An exposed tyrosine sits in the middle of this site: a broad aromatic ring with a polar tip, offering a binder both a greasy face and a hydroxyl. It belongs to OBody AM3L15, an engineered OB-fold domain derived from a protein of Pyrobaculum aerophilum. What should a small helical protein place against it, and against the charged strands alongside?

Target sequence: VSPKKTHWTAEITPNLHGSEVVVAGWVAHLGDYGRVKIVKVSDREGGAAVPVYLERGKTPDHLFKVFAELSREDVVVIKGIVEAGWPVALDTGVEIFPSEIWILNKAKPLPID

Starting binder, 64 residues: SSERSKLLRRFISIFIAIQEEEDEEVREEIRELLSEATSVDDDEVFEQIIRRILALLARRFRRQ

This is the structural model for those sequences.
């Protein structure tokens, strides 16, 4: 059973640095950068998506298998630790490093045309 | 290192924010450079990769 949500994505702010949170929403973006993977999770249309980073050597290895199964628009629940960084104009200034990723619903693939 | 990881995550965040306006070929080149940077130990090689990414991004912004 997936953990209960603790925060809306908009509530993931730098003051939560070091805190464990559970967010729920859909996959707004997926990126694969070798030893680093990113999932952006959104729970509100038009709101900022929170970045969730998987990093080799930091993230439990089994979560990389879960990342490989993710698609954009999948519904997920993610538990992890908030890490505050230096904000820049193009990002929220916070990141989540996950300990659990649950796929609740798989988005339907786009038709191949 | 931890500081390299933080810098790279900032570049990834910037790239994601602007990548939809890039040609597919340029997007793939930047993605590959970022991927290489995450596993490089040599500081000089790391800096060369970063400079290449910046050069690709700078051409994008000069056209605006």
């Amino acid at each position: 059973v997936s953990p209960k949500k603790t925060h809306w994505t908009a509530e993931i702010t730098p003051n939560l640095h070091g805190s464990e949170v559970v967010v729920a929403g859909w996959v707004a973006h997926l990126g694969d950068y070798g030893r680093v993977k990113i999932v952006k999770v959104s729970d509100r249309e038009g709101g900022a998506a929170v970045p969730v980073y998987l990093e080799r050597g930091k993230t439990p290895d089994h979560l990389f298998k879960v990342f490989a199964e993710l698609s954009r628009e999948d519904v997920v629940v993610i538990k992890g630790i908030v890490e505050a960084g230096w904000p820049v104009a193009l990002d929220t200034g916070v990141e989540i490093f996950p300990s659990e990723i649950w796929i609740l619903n798989k988005a339907k693939p786009l038709p191949i045309d | 290192s931890s500081e390299r990881s933080k810098l790279l995550r900032r570049f990834i965040s910037i790239f994601i924010a602007i990548q939809e306006e890039e040609d597919e070929e340029v997007r793939e080149e930047i993605r590959e450079l970022l991927s290489e940077a995450t596993s490089v130990d040599d500081d000089e090689v790391f800096e060369q990769i970063i400079r290449r990414i910046l050069a690709l991004l700078a051409r994008r912004f000069r056209r605006q």

That tyrosine is the target's Y33. In the starting design, binder residues I12 and F15 on helix 1 and R31, L34 and S35 on helix 2 all touch it. Further along helix 1, binder R9 reaches a patch made of the target's Y53, E55, E95 and F97, while binder I16 lies against the target's H29 and I38. Every structure and every outcome here is computed, not measured, so real experiments could turn out differently. Each round alters the current baseline, and its mutations are kept only if the new design is predicted to do better.

What happens if the middle of the interface is rebuilt with I16Y, R31V and T38W together? In the baseline, I16 touches the target's H29 and I38. R31 lies on Y33 and hydrogen-bonds to the backbone of D32, while T38 bonds to the backbone of Y33 and R35 and touches V36. The trio is predicted to strongly destabilize the complex, so the baseline stays. The model finds no reliable placement for the variant, leaving no new contacts to read. Two large aromatics may simply be too big for these spots, though the round cannot say which mutation matters most.

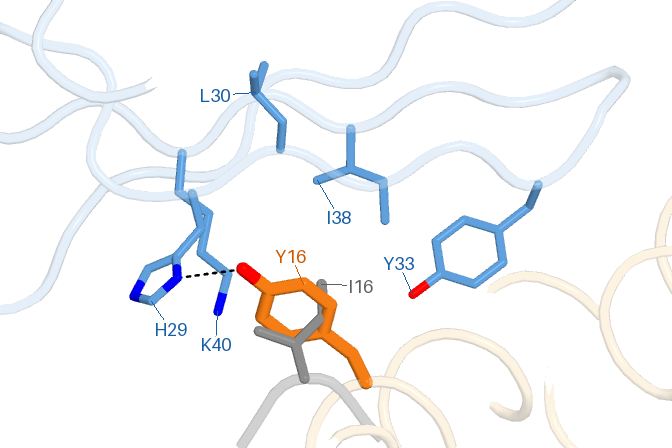
Close-up of I16Y, with the old side chain in gray, the new one in orange and target residues H29, L30, Y33, I38 and K40 in blue. These views use one predicted model apiece and draw its polar contacts as dashes; only those that persist from model to model count as bonds in the text.

Can two neighboring greasy residues on helix 1 be trimmed? I14V and F15V shorten one side chain that touches the target's L90 and another that covers Y33. The pair is predicted to bind far worse, and the baseline is unchanged. Again no trustworthy pose emerges. Valine is smaller than either original and lacks phenylalanine's ring, so lost greasy surface is a likely reason, with the two shares unseparated.

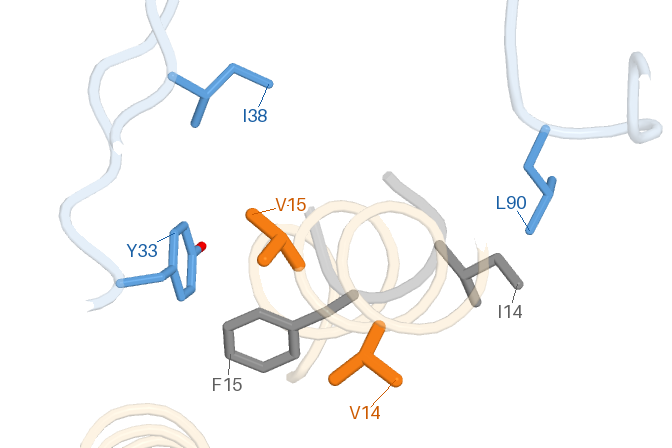
Close-up of I14V and F15V laid onto the earlier design's pose, with target residues Y33, I38 and L90.

Does the charge at binder position 9 matter? R9E reverses it. The arginine forms salt bridges with the target's E55, E83 and E95, lies against Y53, E95 and F97, and hydrogen-bonds to Y53 through its own backbone. Predicted affinity decreases sharply, and R9 stays in the baseline. No dependable pose is found, but the probable reason is plain: glutamate brings negative charge to a patch that is already negative.

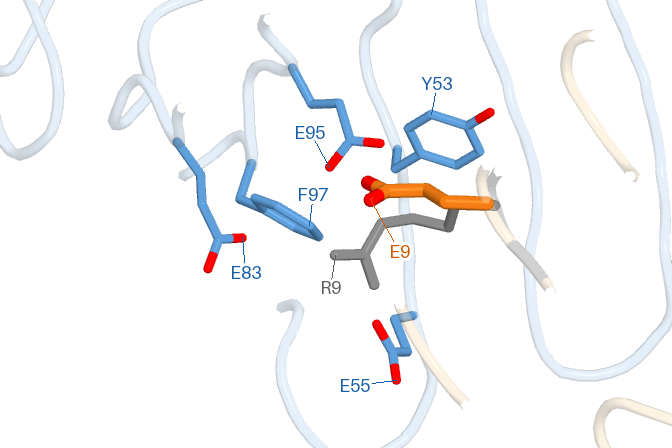
Close-up of R9E laid onto the earlier design's pose, with target residues Y53, E55, E83, E95 and F97.

What does one extra methyl group do beside the tyrosine? S35T, on helix 2, enlarges a small residue that touches the target's Y33. The mutation is predicted to stabilize the complex, and T35 joins the baseline. The listed contact is the same as before, still Y33. Threonine's added methyl perhaps gives the ring a little more greasy surface while keeping the hydroxyl.

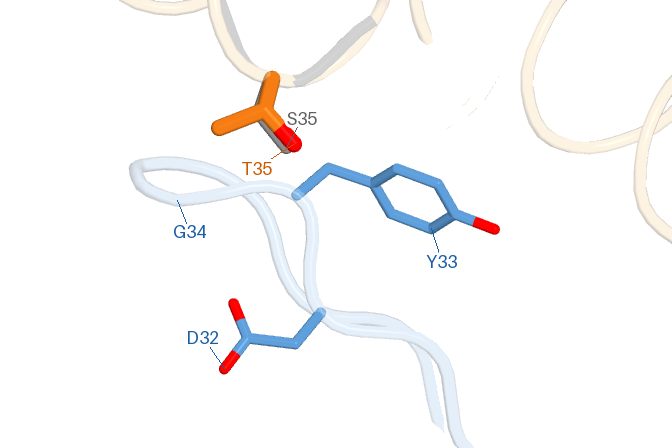
Close-up of S35T, with target residues D32, Y33 and G34.

Are isoleucine and leucine interchangeable at binder position 12? I12L keeps the size and greasiness but changes the branching. I12 sits on helix 1 against the target's Y33, V36 and Y53. The leucine version is a far poorer predicted binder, and I12 is retained. With no settled pose there are no contacts to compare. Since size and polarity barely change, the side chain's shape is the likeliest culprit.

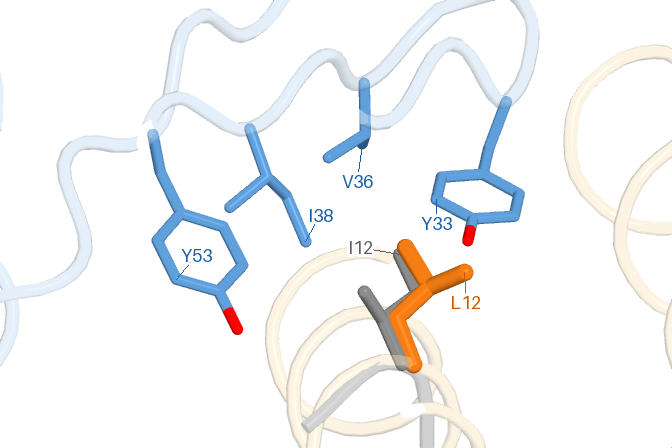
Close-up of I12L, with target residues Y33, V36, I38 and Y53.

Would more aromatic surface help around the target's tyrosine? This round combines I14Y, T35F and T38Y. I14 touches the target's L90, T35 touches Y33, and T38 hydrogen-bonds to the backbone of Y33 and R35 while resting on V36. Together they are predicted to diminish binding severely, so all three are dropped. The model cannot place the variant with confidence. Crowding by three bulky rings is a reasonable inference, but none can be singled out.

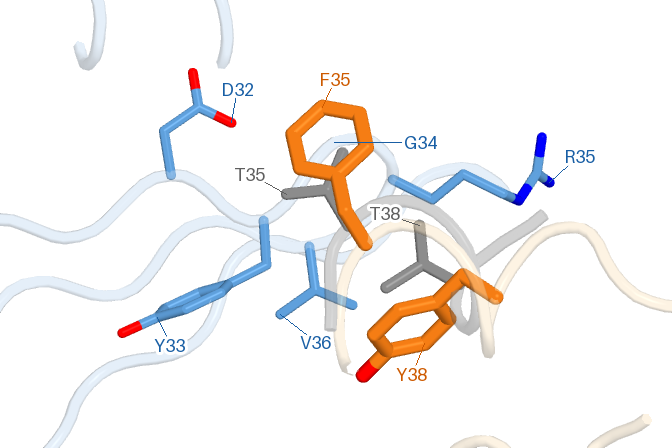
Close-up of T35F and T38Y, with target residues D32, Y33, G34, R35 and V36.

Can a charge replace the greasy residue at position 12? I12E does that, while I16V trims a neighbor one helical turn along. I12 covers the target's Y33, V36 and Y53, and I16 covers H29 and I38. The double variant is predicted to destabilize the complex strongly, and both isoleucines remain. No reliable pose is available. Glutamate would put a charge among largely greasy neighbors, which probably hurts, although this round alone does not clear I16V.

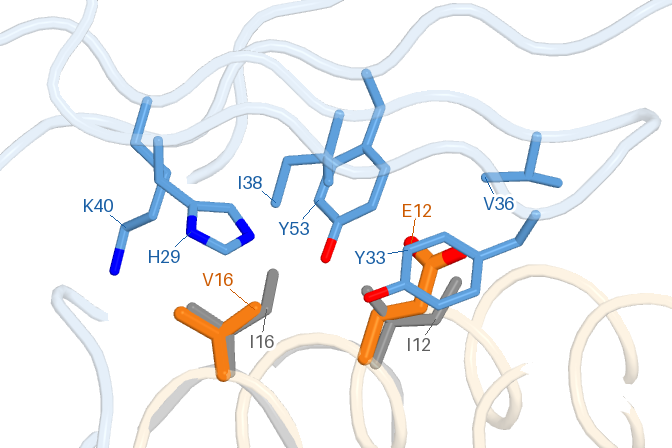
Close-up of I12E and I16V laid onto the earlier design's pose, with target residues H29, Y33, V36, I38, K40 and Y53.

What if helix 2 meets the tyrosine with a different pair? L34H and T35I change two residues that both touch the target's Y33, and K6R swaps one positive residue for another where helix 1 just grazes W86. Predicted affinity drops a great deal, and the baseline holds. The pose is too uncertain to interpret. Histidine is more polar than leucine and may cover the ring less well, but the three effects remain entangled.

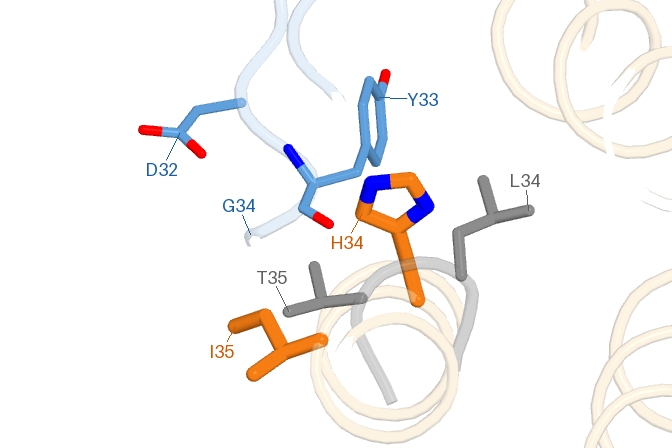
Close-up of L34H and T35I laid onto the earlier design's pose, with target residues D32, Y33 and G34.

Now a round along helix 1: what do R10K, I16V and A17D do together? R10 lies on the target's W86, I16 on H29 and I38, and A17 on L90. The trio is predicted to bind better, so K10, V16 and D17 all enter the baseline. D17 now forms a salt bridge with the target's K40, V16 reaches L30 and K40 as well as H29 and I38, and K10 makes only light contact around W86. Nearby, binder S13 gains hydrogen bonds to K40 but loses one to D91, S5 loses its bond to E55, and I12 leaves Y53. The new pairing of opposite charges is an attractive explanation, though the credit belongs to the group.

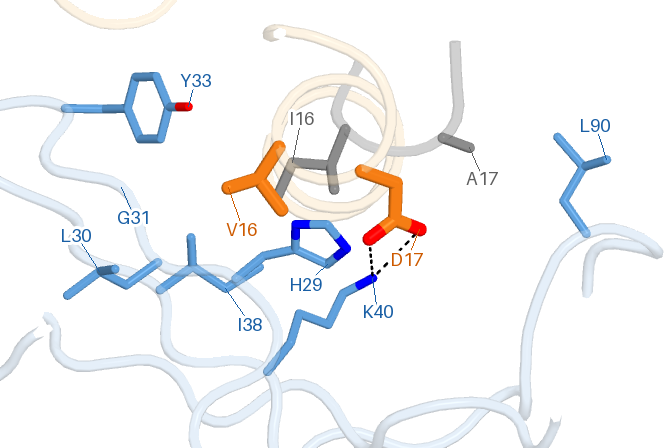
Close-up of I16V and A17D, with target residues H29, L30, G31, Y33, I38, K40 and L90.

Could a ring at position 34 improve on leucine? L34F tests this alone, at a helix 2 residue that rests on the target's Y33. The variant is a far poorer predicted binder, and L34 stays. This time there is a pose to read, and F34 still touches Y33, so the contacts do not explain the drop. Phenylalanine's greater bulk may be hard to accommodate.

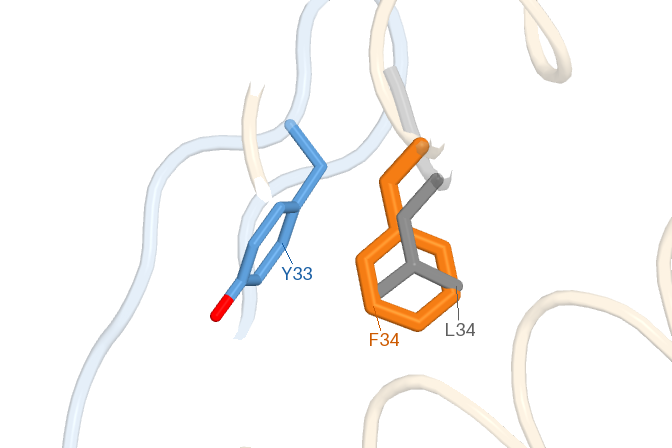
Close-up of L34F, with target residue Y33.

Can helix 1 swap its charges for gentler versions and a large ring? The mutations are R9K, K10W and D17N. R9 bridges to the target's E55 and E95 and touches Y53, E95 and F97; K10 lightly meets W86, V88, D91 and G93; D17 pairs with K40. The set is predicted to diminish binding greatly, so none is kept. K9 retains both salt bridges but leaves F97, W10 moves to P87, and N17 only brushes K40, L90 and D91. Binder S13 also loses its hydrogen bonds to K40. Asparagine has no charge to offer that lysine, a plausible part of the loss, but not one this round isolates.

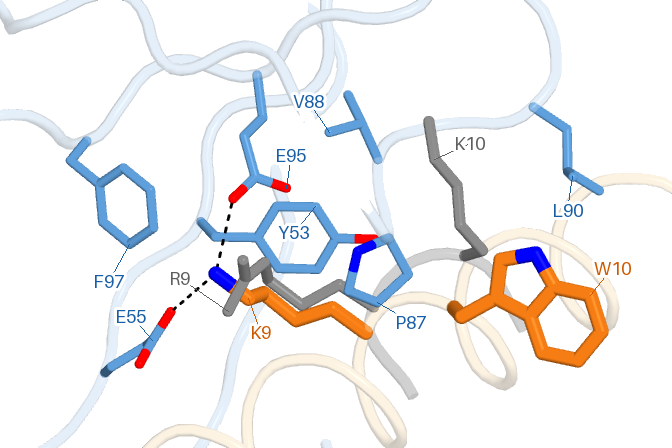
Close-up of R9K and K10W, with target residues Y53, E55, P87, V88, L90, E95 and F97.

What does a greasy residue do at the edge of helix 1? E20I replaces a glutamate that forms a salt bridge with the target's R72. The mutation is predicted to destabilize the complex, and E20 remains. I20 has no lasting contact with the target. The missing charge pair and the newly exposed greasy side chain are both candidate reasons, and this variant cannot choose between them.

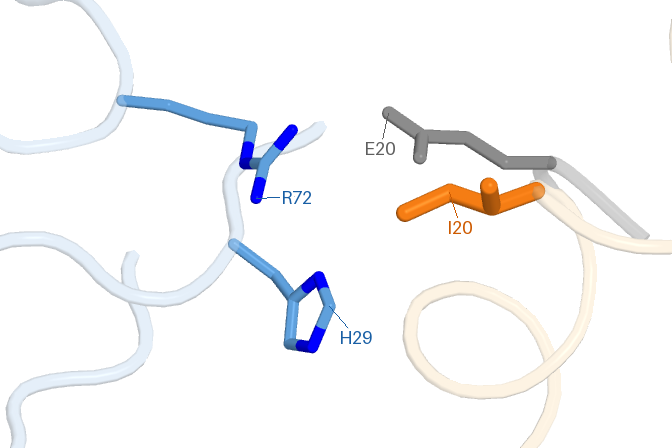
Close-up of E20I, with target residues H29 and R72.

Could greasy contacts stand in for charged ones at positions 9 and 10? R9L and K10I try it, with T35F added on helix 2. R9 holds the target's E55 and E95 and touches Y53 and F97, K10 grazes the area around W86, and T35 sits on Y33. Together they are predicted to bind much worse, leaving the baseline as it is. No firm pose results. Leucine cannot pair with the target's glutamates, a likely contributor among three.

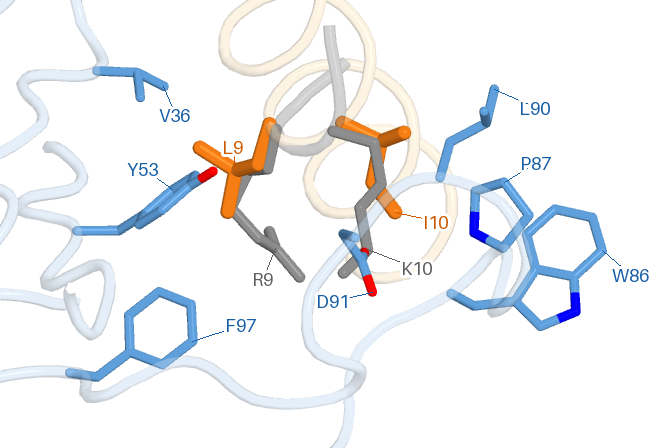
Close-up of R9L and K10I, with target residues V36, Y53, W86, P87, L90, D91 and F97.

Back at position 20, is the charge itself needed? E20Q keeps nearly the same size and stays polar, but gives up the salt bridge to the target's R72. Predicted affinity is essentially unchanged, so E20 is kept by default. Q20 makes no steady contact with the target either. Losing that charge pair therefore seems to cost little, which makes isoleucine's greasiness the likelier problem in E20I.

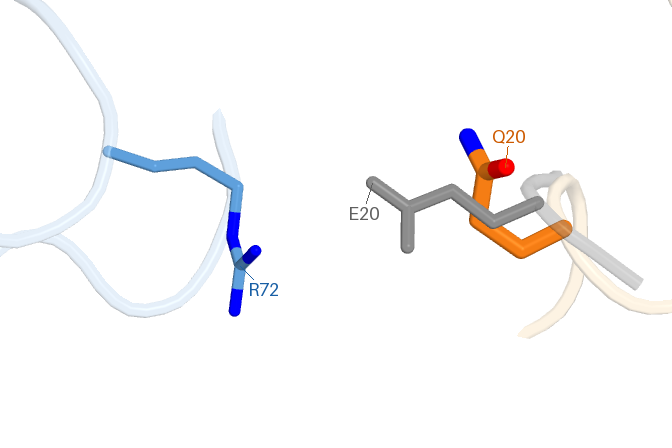
Close-up of E20Q, with target residue R72.

Can a short polar residue do arginine's work at position 9? R9N is paired here with E20W. R9 forms salt bridges with the target's E55 and E95 and covers Y53, E95 and F97, while E20 pairs with R72. The double variant is predicted to destabilize the complex strongly, and neither mutation is adopted. The model offers no dependable pose. Asparagine is shorter and uncharged, so it probably cannot replace arginine here, though tryptophan may share the blame.

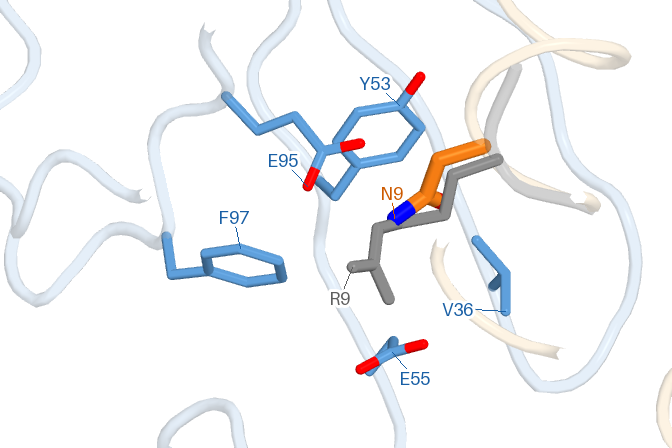
Close-up of R9N laid onto the earlier design's pose, with target residues V36, Y53, E55, E95 and F97.

What about two small polar swaps, S13N on helix 1 and T38S on helix 2? S13 hydrogen-bonds to the target's K40 through both backbone and side chain. T38 bonds to the backbone of Y33 and touches Y33 and V36. The pair is a better predicted binder, and N13 and S38 join the baseline. N13 keeps a hydrogen bond to K40 and now touches P51. S38 bonds to the backbone of both Y33 and R35 and rests on R35. Asparagine's extra length may help it reach P51, but the two contributions are not separated.

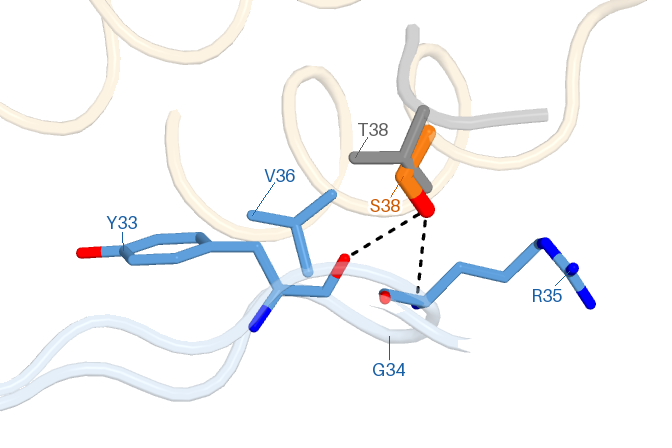
Close-up of T38S, with target residues Y33, G34, R35 and V36.

Does position 7 prefer charge or grease? L7K places a lysine where leucine lightly touches the target's W86. It is predicted to bind worse, and L7 stays. K7 has no steady contact, and binder K10 loses its hydrogen bond to the backbone of W86, its contact with that ring and its salt bridge to D91. New contacts from I12 and N13 to Y53 evidently do not compensate. Another positive charge near K10 may disturb it.

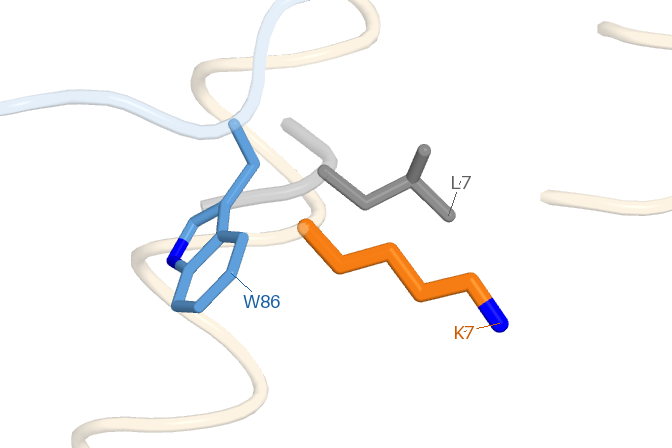
Close-up of L7K, with target residue W86.

Which of these peripheral charges count: K6R, R31S and R59E, all at once? K6 touches the target's W86, R31 touches Y33, and R59 on helix 3 has no steady target contact. The prediction is practically level with the baseline, so none is carried forward. R6 still covers W86, S31 scarcely meets Y33, E59 remains away from the target, and K10 loses its W86 contact. Near-equal size and charge could explain why arginine manages at position 6, but opposing effects within the group could also cancel.

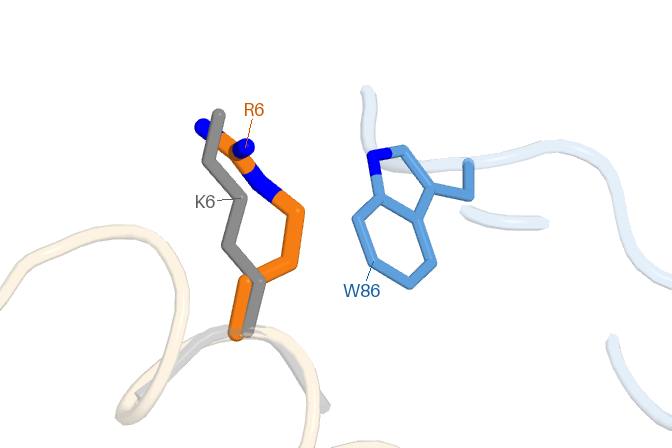
Close-up of K6R, with target residue W86.

And R59E by itself? It reverses a charge on helix 3, at a residue with no steady contact to the target. Predicted binding does not shift noticeably, and R59 is kept. E59 makes no steady contact either, which fits a position too remote to matter much.

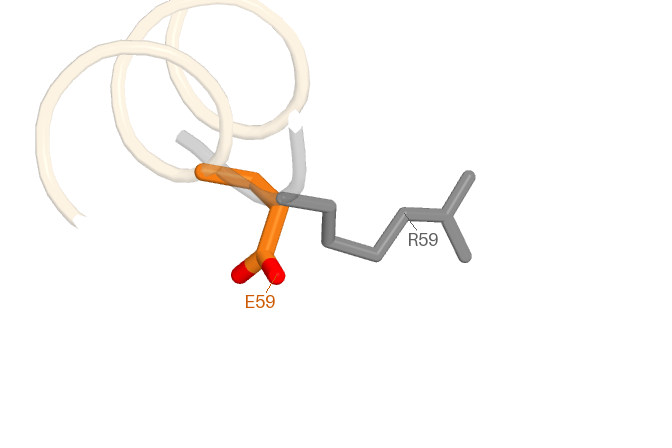
Close-up of R59E, with no target residue close enough to be drawn.

The best design overall is thus the baseline carrying S35T, R10K, I16V, A17D, S13N and T38S. It is predicted to bind far better than the starting design.

Best design: SSERSKLLRKFINIFVDIQEEEDEEVREEIRELLTEASSVDDDEVFEQIIRRILALLARRFRRQ

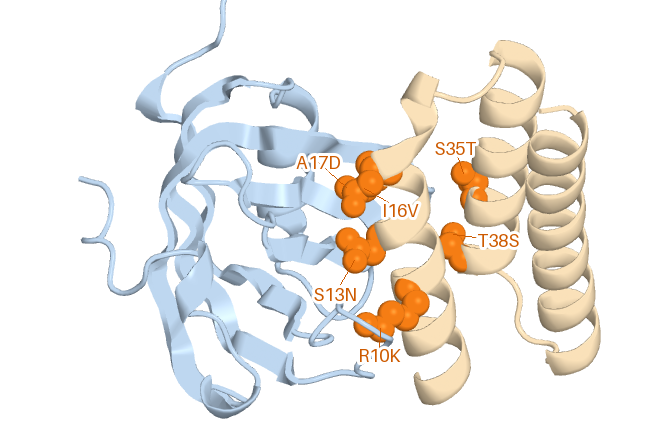
The whole final complex, with the target in pale blue, the binder in pale orange and the side chains that differ from the start as orange spheres.

So what does this target want from a binder? The predictions favor a snug, greasy cover over the target's Y33, built from I12 and F15 on helix 1 and L34 on helix 2. Position 12 seems especially particular, since even leucine fails there alone. L34F also fails alone, whereas the case for F15 rests on a paired change. Beside them, position 35 favors a small threonine; phenylalanine and isoleucine appear there only in failed groups. Position 38 suits a small hydroxyl residue that can bond to the target's backbone at Y33 and R35, and the large aromatics tried there also fail, though always in company.

Near the target's E55 and E95, the predictions favor a long, positive side chain, and arginine at position 9 is the safest choice. Glutamate fails there alone; lysine, leucine and asparagine fail alongside other mutations. Around K40, aspartate at 17 and asparagine at 13 look favorable, each adopted as part of a successful group. Valine at 16 belongs to such a group too, although it also appears in a failed pair with I12E. Lysine at 10 can meet both W86 and D91, and greasy L7 beside it is worth keeping.

The things to avoid are negative charge facing the glutamates, charge buried against the greasy center, and bulky rings forced into small spaces. At the edge, position 20 tolerates glutamine but not isoleucine, and position 59 appears free to vary. These are modelled preferences, and the lessons drawn from grouped mutations are the ones most worth testing singly.